# Reading a minibinder's interface with an Asp23/Gls24 protein

A glutamine projects from one of the target's helices, right beside the exposed edge of a β-sheet, so that a binder can meet helix and strand at once. It belongs to an Asp23/Gls24 family envelope stress response protein from Chloroflexota, possibly represented here by a single domain.

The target sequence: MSDRVESIGRIEVAPEVLVTIARYAVQQVEGVGQMAQVPADMARLFQRGLRQDGVLLDLSENKVRFNIYVIMAPHVNLLEASRAIQTAVSEAVEMMVGIPVAAVNVFVEDVHYTKGEVV

The starting minibinder, 73 residues long: SNWPIGVRINGVLVLIVEEDFEEPEPDEVELSEETLEAIEALAEENDFDPGPPAYEDEDGIPYYYVTPRNPPQ

Predicted structure:
């Protein structure tokens, strides 16, 4: 009878795959106009992870966390759209990769209002 | 879970917070009329209640918070 060591739940994923899944999930949410750039000061502060296309991946403490930077379409309910982004990203990553997402933080970097002369 | 959501308006980070949020001790700051008008428009369009006066964090970034009015079930 052989002894067997089982490895379960041990998943190794390239960070680029995580970012790609997250970006795709964000772009499927109704009301998202486009991805915004990750602010430069935030990009300098992270030493582990990946920054690409409005997604900042943070792998500190062996946890998967995302900061999502978007520009919303006009007249979007920002809370509903932001919550939908949070759900879409966490569900997509958990479903496709099998790892839990510790946080999905959403930052709306631009909101267009019909104010008149200034945008 | 309730992960942070922020909206940037004219350099001000407008935080959408739930009723049990406790903000740090604020250093009150005055915002321009244009910025306040933009924040008020955002709050009206999204059914948010405005919060207390704007404040700055330790990095000098101005914050303004709003709370959802009658959030959906």

All structures and binding outcomes here were estimated by computation, and none was measured.

At the start, the binder's first strand extended the target's sheet, with Pro4, Gly6 and Arg8 making backbone hydrogen bonds to target Val106 and Val108. Binder Trp3 and Ile5 both rested against that glutamine, Gln86, while a binder helix reached target His75 and Leu78. Each step mutated the best design so far, which I will call the parent sequence.

## 1. I5N

So here was the deal with the I5N variant: it was predicted to bind the target far worse. Ile5, on the binder's pairing strand, had lain against target Ser82, Arg83 and Gln86. Asparagine is similar in size but polar, and probably could not replace that hydrophobic packing. No reliable bound structure emerged, and the mutation was dropped.

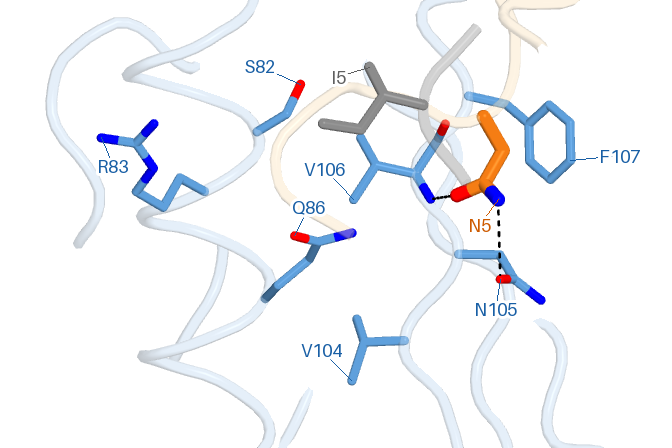
I5N near target Ser82, Arg83 and Gln86, with the old side chain gray, the new one orange and target residues blue. These views use one predicted model apiece and draw its polar contacts as dashes; the description keeps to bonds found in a majority of the models.

## 2. V7M+E45N+N46M

The V7M+E45N+N46M change seemed to hurt predicted binding badly. Binder Val7 had touched target Leu78 and Val108, while on the binder's helix Glu45 had hydrogen-bonded to target His75, and Asn46 to the backbone of target Leu78. Methionine is longer than valine and lacks asparagine's amide, but the variant could not be placed with confidence, and the blame could not be divided.

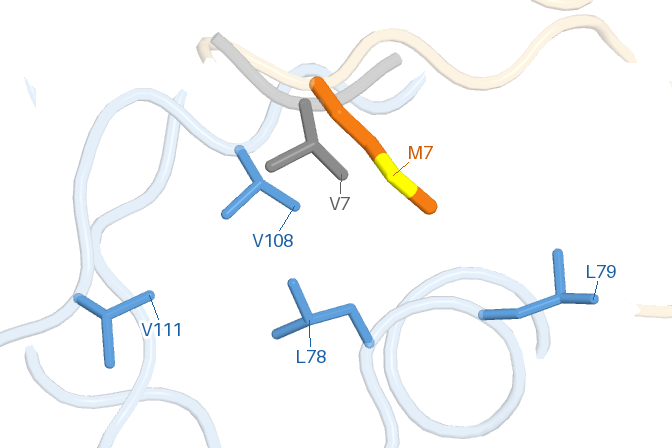
V7M beside target Leu78, Leu79, Val108 and Val111.

## 3. V7L

Variant V7L was annotated as lowering predicted affinity. Its position on the target was uncertain, leaving only the old contacts of binder Val7, with target Leu78 and Val108, to reason from. Valine is compact and β-branched, which suits a strand, and leucine may have reached too far for that space.

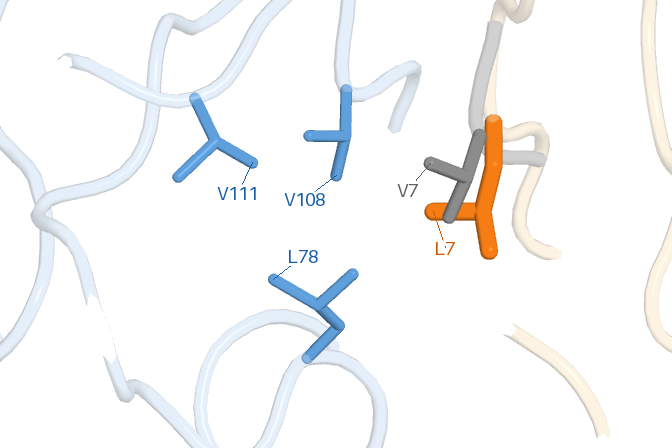
V7L among target Leu78, Val108 and Val111.

## 4. E18D+E45Q

Here was the deal with E18D+E45Q: in the model it bound about as well as the parent sequence. Binder Glu18, in a loop, had formed a salt bridge with target Arg83, and binder Glu45 had bonded to target His75. Neither replacement kept a steady contact, suggesting that these polar links contributed little. The pair was not carried forward.

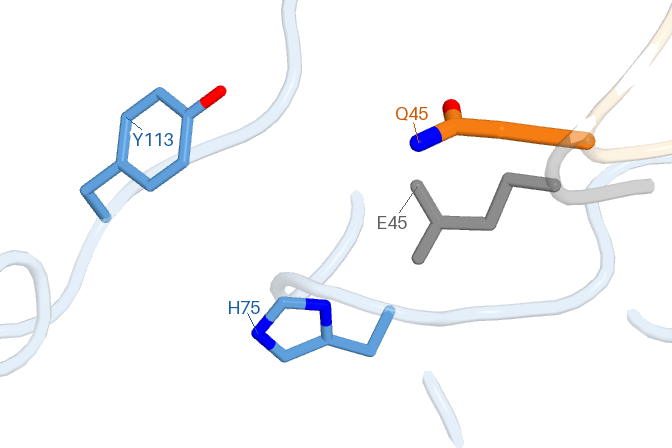
E45Q with target His75 and Tyr113.

## 5. L42F

The L42F change seemed to do nothing to predicted binding. On the binder's helix, phenylalanine met target Leu78 as leucine had. Binder Val7 and Asn46 lost their contacts with that residue, while binder Ile61 gained one with target Asp41. The larger ring apparently just redistributed contacts, and the parent sequence stood.

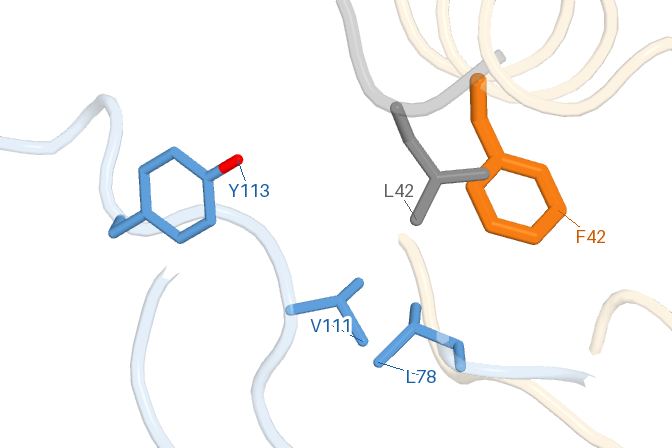
L42F near target Leu78, Val111 and Tyr113.

## 6. E18K+E45D+N46E

Variant E18K+E45D+N46E was computed to be strongly affinity-lowering. It put a positive charge where binder Glu18 had paired with target Arg83, shortened the side chain that had reached target His75, and set an acid where binder Asn46 had bonded to the target backbone. Any of these could have mattered, and there was no trustworthy complex to inspect.

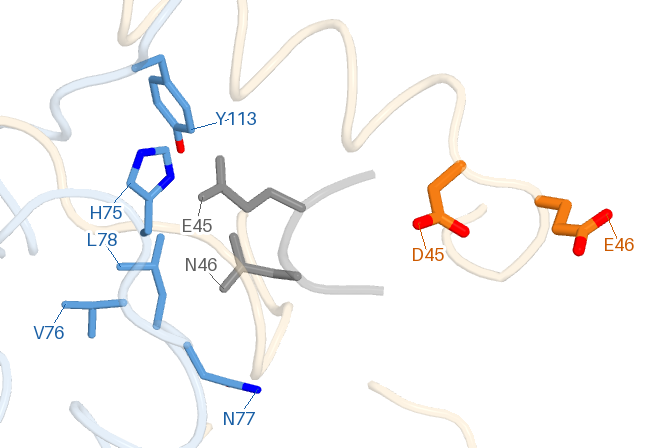
N46E and E45D laid onto the earlier design's pose, near target His75, Asn77 and Leu78.

## 7. N46D

The deal with N46D was much weaker predicted binding. Binder Asn46 had nestled against target Leu78 and hydrogen-bonded to its backbone, whereas the variant found no convincing placement. Step 5 had shed those contacts harmlessly, so the likelier problem was the new negative charge, since aspartate has almost the same shape as asparagine.

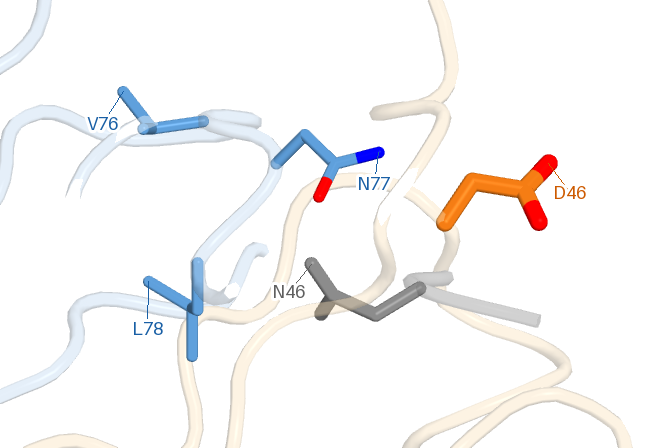
N46D superimposed on the earlier design's pose, beside target Val76, Asn77 and Leu78.

## 8. P50L

The P50L change seemed to help predicted binding. Neither proline nor leucine at this spot in the binder's third strand held a contact with the target. Elsewhere, binder Ile9 gained packing against target Val111 and binder Ala41 against target Tyr113, while binder Leu42 left target Leu78.

Proline restricts the backbone and lacks an amide hydrogen, so replacing it may have let the binder settle differently against that target loop. P50L entered the parent sequence.

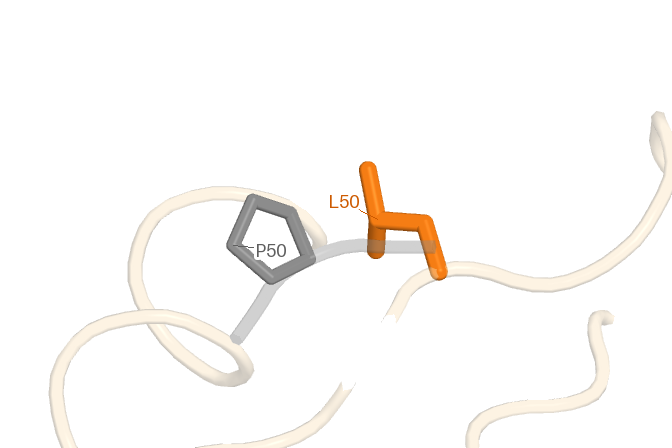
P50L, with no target residue close enough to be drawn.

## 9. L42F

On the new parent sequence, variant L42F was annotated as preserving predicted affinity. Binder Leu42 now leaned on target Tyr113, and phenylalanine did likewise. Once again binder Ile61 picked up target Asp41 and binder Val7 let go of target Leu78. An aromatic ring evidently offered no advantage, so leucine stayed.

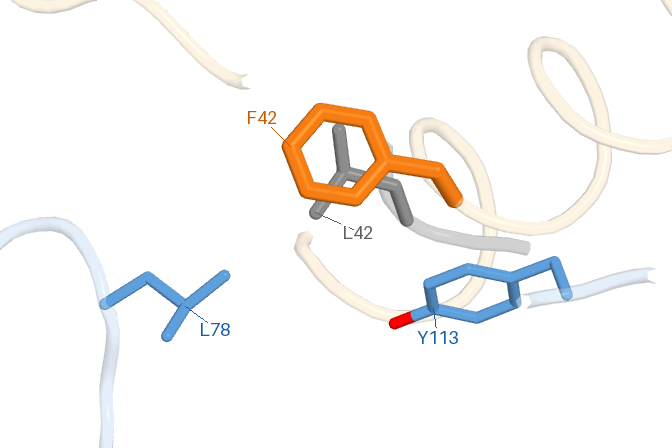
L42F alongside target Leu78 and Tyr113.

## 10. I5D

So here was the deal with I5D: it was expected to bind far worse. Where binder Ile5 had covered target Ser82, Arg83 and Gln86, aspartate gave no dependable bound arrangement. An acid might look like a partner for that arginine, but together with I5N, this result suggested that the site called for hydrocarbon packing.

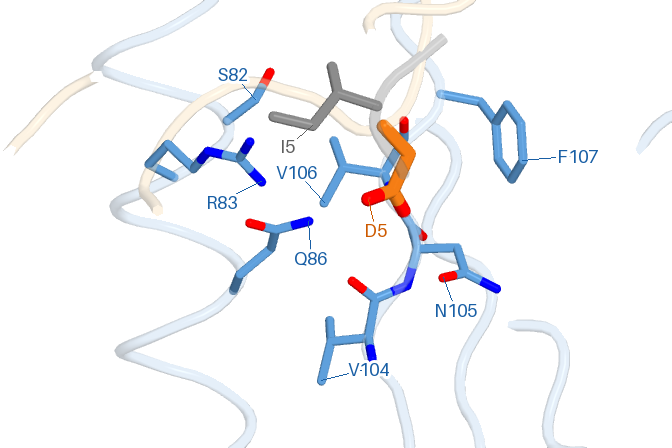
I5D laid onto the earlier design's pose, facing target Ser82, Arg83 and Gln86.

## 11. S1E+L42S

The S1E+L42S change seemed to hurt modelled binding severely. The binder's first residue made no lasting contact in either form. Serine at binder position 42, however, lost leucine's contact with target Tyr113. Binder Ala41 lost that tyrosine too, and binder Val7 and Ile9 came off target Val111. The loss of this hydrophobic patch pointed toward L42S, although that mutation was never tested alone.

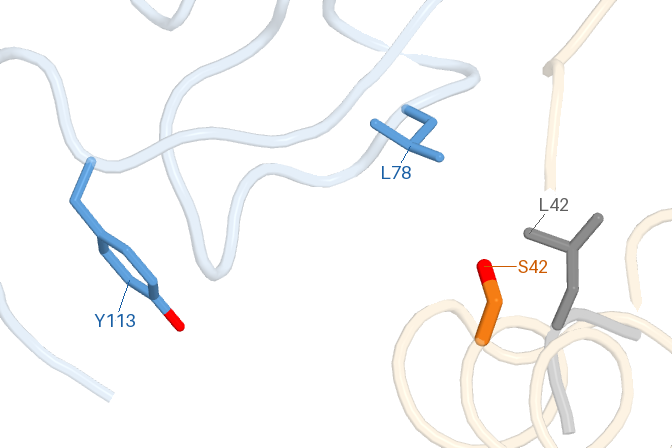
L42S with target Leu78 and Tyr113.

## 12. I5W+I61Y

Variant I5W+I61Y was predicted to be sharply affinity-lowering. Binder Ile5 had fitted against the target helix, whereas Ile61, in the binder's fifth strand, had only grazed target Asp41. Tryptophan may simply have been too bulky at position 5, but with a second mutation present and no credible complex, that remained an inference.

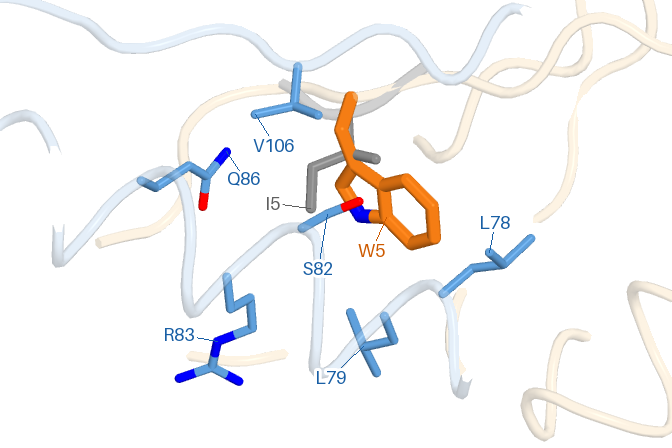
I5W near target Leu79, Ser82, Arg83, Gln86 and Val106.

## 13. N2E+W3A+D59T

With N2E+W3A+D59T, the deal was far poorer computed binding. Binder loop residues Asn2 and Asp59 had merely brushed target Arg83 and Arg44, respectively. Binder Trp3 had spread across target Gln86, Ser90, Ala102, Ala103 and Val104, and had hydrogen-bonded to the Ala102 backbone. Alanine's methyl group could do neither job, making W3A the leading suspect, though the variant's bound structure was unresolved.

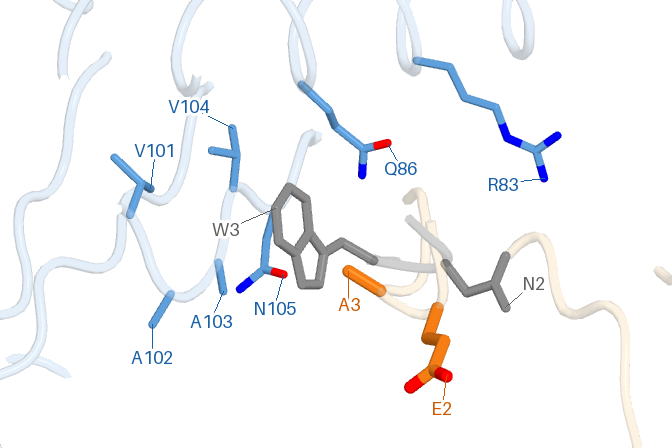
W3A and N2E near target Arg83, Gln86, Ala102 and Val104.

## 14. P4E+V66I

The P4E+V66I change seemed to leave predicted binding where it was. Binder Glu4 kept proline's contacts with target Gln86, Asn105 and Val106 and added a backbone hydrogen bond to Asn105. However, binder Trp3 lost its backbone bonds to target Arg83 and Gln86, and binder Ile5 slipped off Arg83. Binder position 66 had no steady target contact either way. Gains and losses may have cancelled, and the pair was set aside.

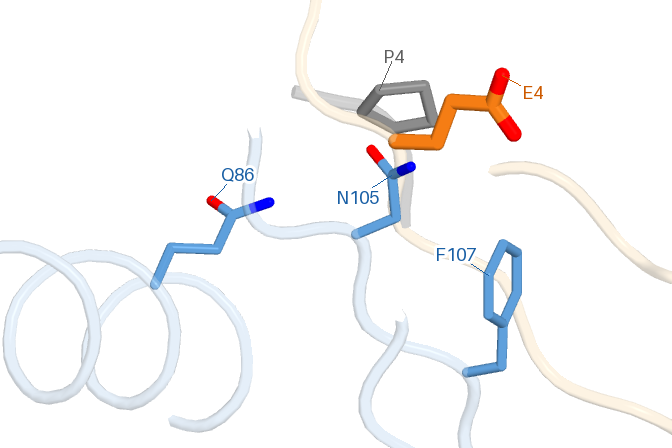
P4E beside target Gln86, Asn105 and Phe107.

## 15. N2E

Variant N2E was annotated as affinity-preserving in the prediction. Binder Asn2 had scarcely reached target Arg83, while glutamate lay against it and formed a salt bridge. Binder Ile61 also gained contact with target Asp41. Exposed salt bridges compete with water, which may explain the lack of benefit. N2E was not kept, but its harmlessness strengthened the case against W3A in step 13.

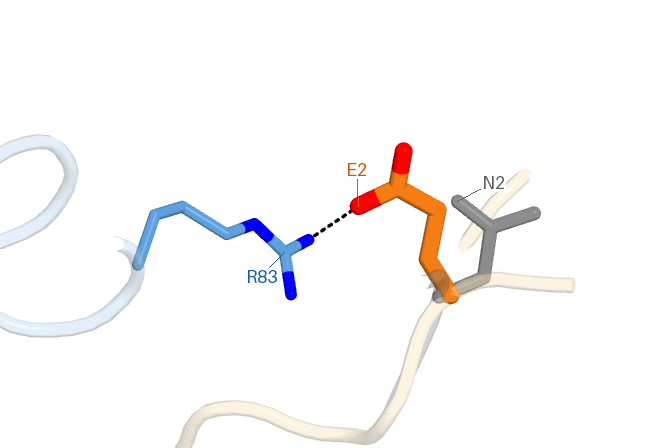
N2E next to target Arg83.

## 16. P4E+E18D

Here was the deal with P4E+E18D: it was predicted to bind the target better. Binder Glu4 again added a backbone hydrogen bond to target Asn105, plausibly through the amide hydrogen that proline lacks, and binder Trp3 again lost its backbone bonds to target Arg83 and Gln86. Shortening binder residue 18 removed only a faint contact with Arg83.

Unlike in step 14, binder Ile5 stayed on target Arg83, which may account for the difference. Neither mutation was tested alone, so the credit went to the pair, and both joined P50L in the parent sequence.

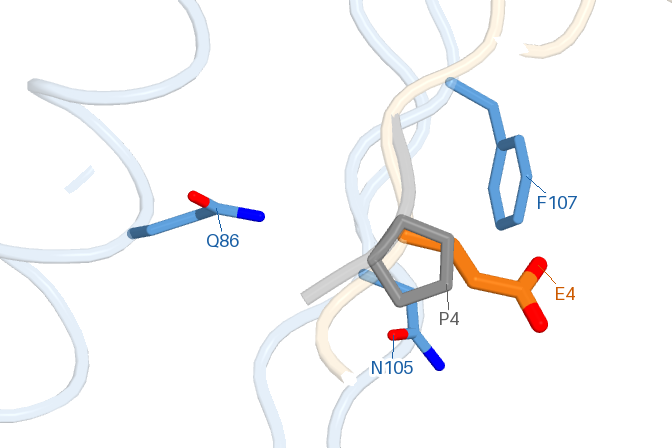
P4E with target Gln86, Asn105 and Phe107.

## 17. E23I+P26L+P62K

The E23I+P26L+P62K change seemed to help computed binding. Positions 23 and 26 lay in a binder loop and position 62 in its fifth strand, and none engaged the target steadily before or after. The only gain was binder Glu4 packing against target Phe107. The contacts did not really explain the result, which may have reflected a change in the binder's own fold. All three mutations were carried forward.

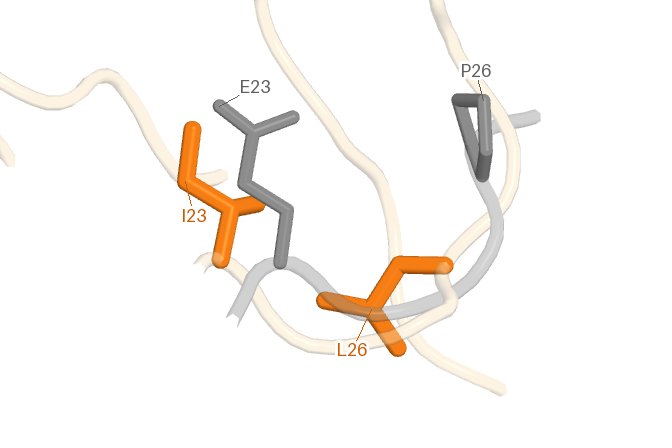
E23I and P26L, with no target residue near enough to show.

## 18. W3Y+I5S+G6F

Variant W3Y+I5S+G6F was annotated as greatly lowering predicted affinity. Binder Tyr3 kept target Gln86, Ala103 and Val104, but lost tryptophan's contacts with Ser90 and Ala102, including the hydrogen bond. Binder Ser5 traded isoleucine's packing for a hydrogen bond to target Gln86.

Binder Phe6 preserved the strand pairing and met target Phe107, while binder Glu4 lost its packing on Phe107 and Asn105. Binder Asn46 regained target Leu78. The new contacts apparently could not offset the losses, though no single mutation could be blamed.

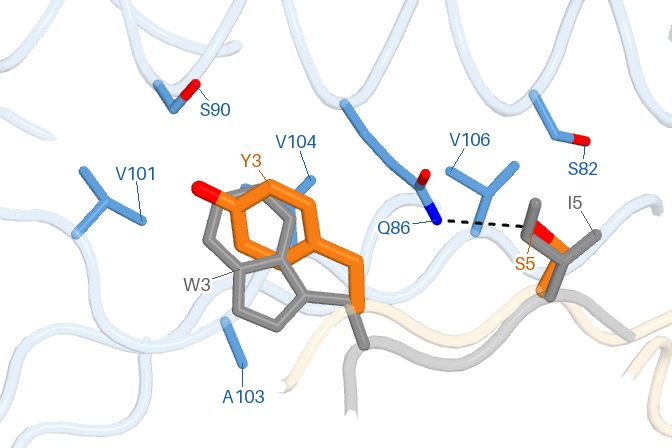
W3Y and I5S among target Ser82, Gln86, Ser90, Ala103 and Val104.

## 19. E4L

The deal with E4L was that it bound about the same in the model. Leucine kept binder Glu4's backbone bonds to target Gln86, Asn105 and Val106 and its packing on Asn105, losing only target Phe107. That such different side chains performed alike suggested that this position worked mainly through its backbone. Glutamate stayed.

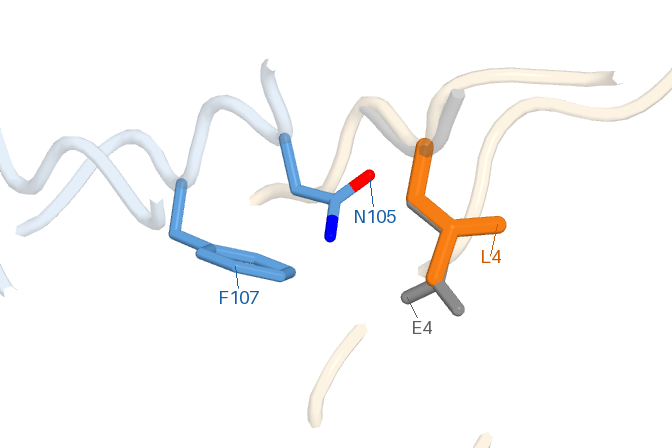
E4L beside target Asn105 and Phe107.

## What this target wants from a binder

The best design came from step 17 and carried P4E+E18D+E23I+P26L+P50L+P62K. It was predicted to bind far better than the starting design, with a confidently modelled interface.

Its sequence: SNWEIGVRINGVLVLIVDEDFEIPELDEVELSEETLEAIEALAEENDFDLGPPAYEDEDGIKYYYVTPRNPPQ

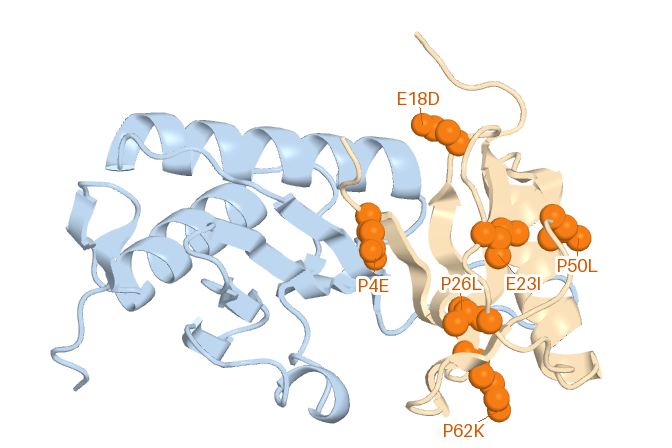
The whole final complex, with the target pale blue, the binder pale orange and side chains that differ from the start as orange spheres.

The predictions favored a binder strand paired with target Val106 and Val108, carrying hydrophobic side chains of the right size. On the binder, that meant tryptophan at position 3 to span target Gln86, Ser90 and Ala102 to Val104, isoleucine at 5 against the target helix, and compact valine at 7. Position 4 accepted glutamate or leucine, both of which offer a backbone amide hydrogen. Gly6 and Arg8 completed the pairing, and Arg8, never mutated, also formed a salt bridge with target Glu109.

They also favored hydrophobic cover for target Val111 and Tyr113, supplied by binder Val7, Ile9, Ala41 and a large nonpolar residue at 42, either leucine or phenylalanine. Around this core, binder Leu13 met target Phe107, binder Ile16 and Pro68 met target Leu79, and binder Ile61 and Asp59 reached target Met42 and Arg44, respectively.

The predictions disfavored polar residues at binder position 5, leucine at 7 and aspartate at 46. Variants that replaced Trp3, enlarged Ile5 or put serine at 42 also fared badly, though always alongside other mutations. Adding or removing a salt bridge to target Arg83 appeared to matter little. Every accepted step replaced a binder proline, usually together with other mutations and often away from the interface, so the predictions seemed to favor keeping the central packing intact while easing backbone constraints around it.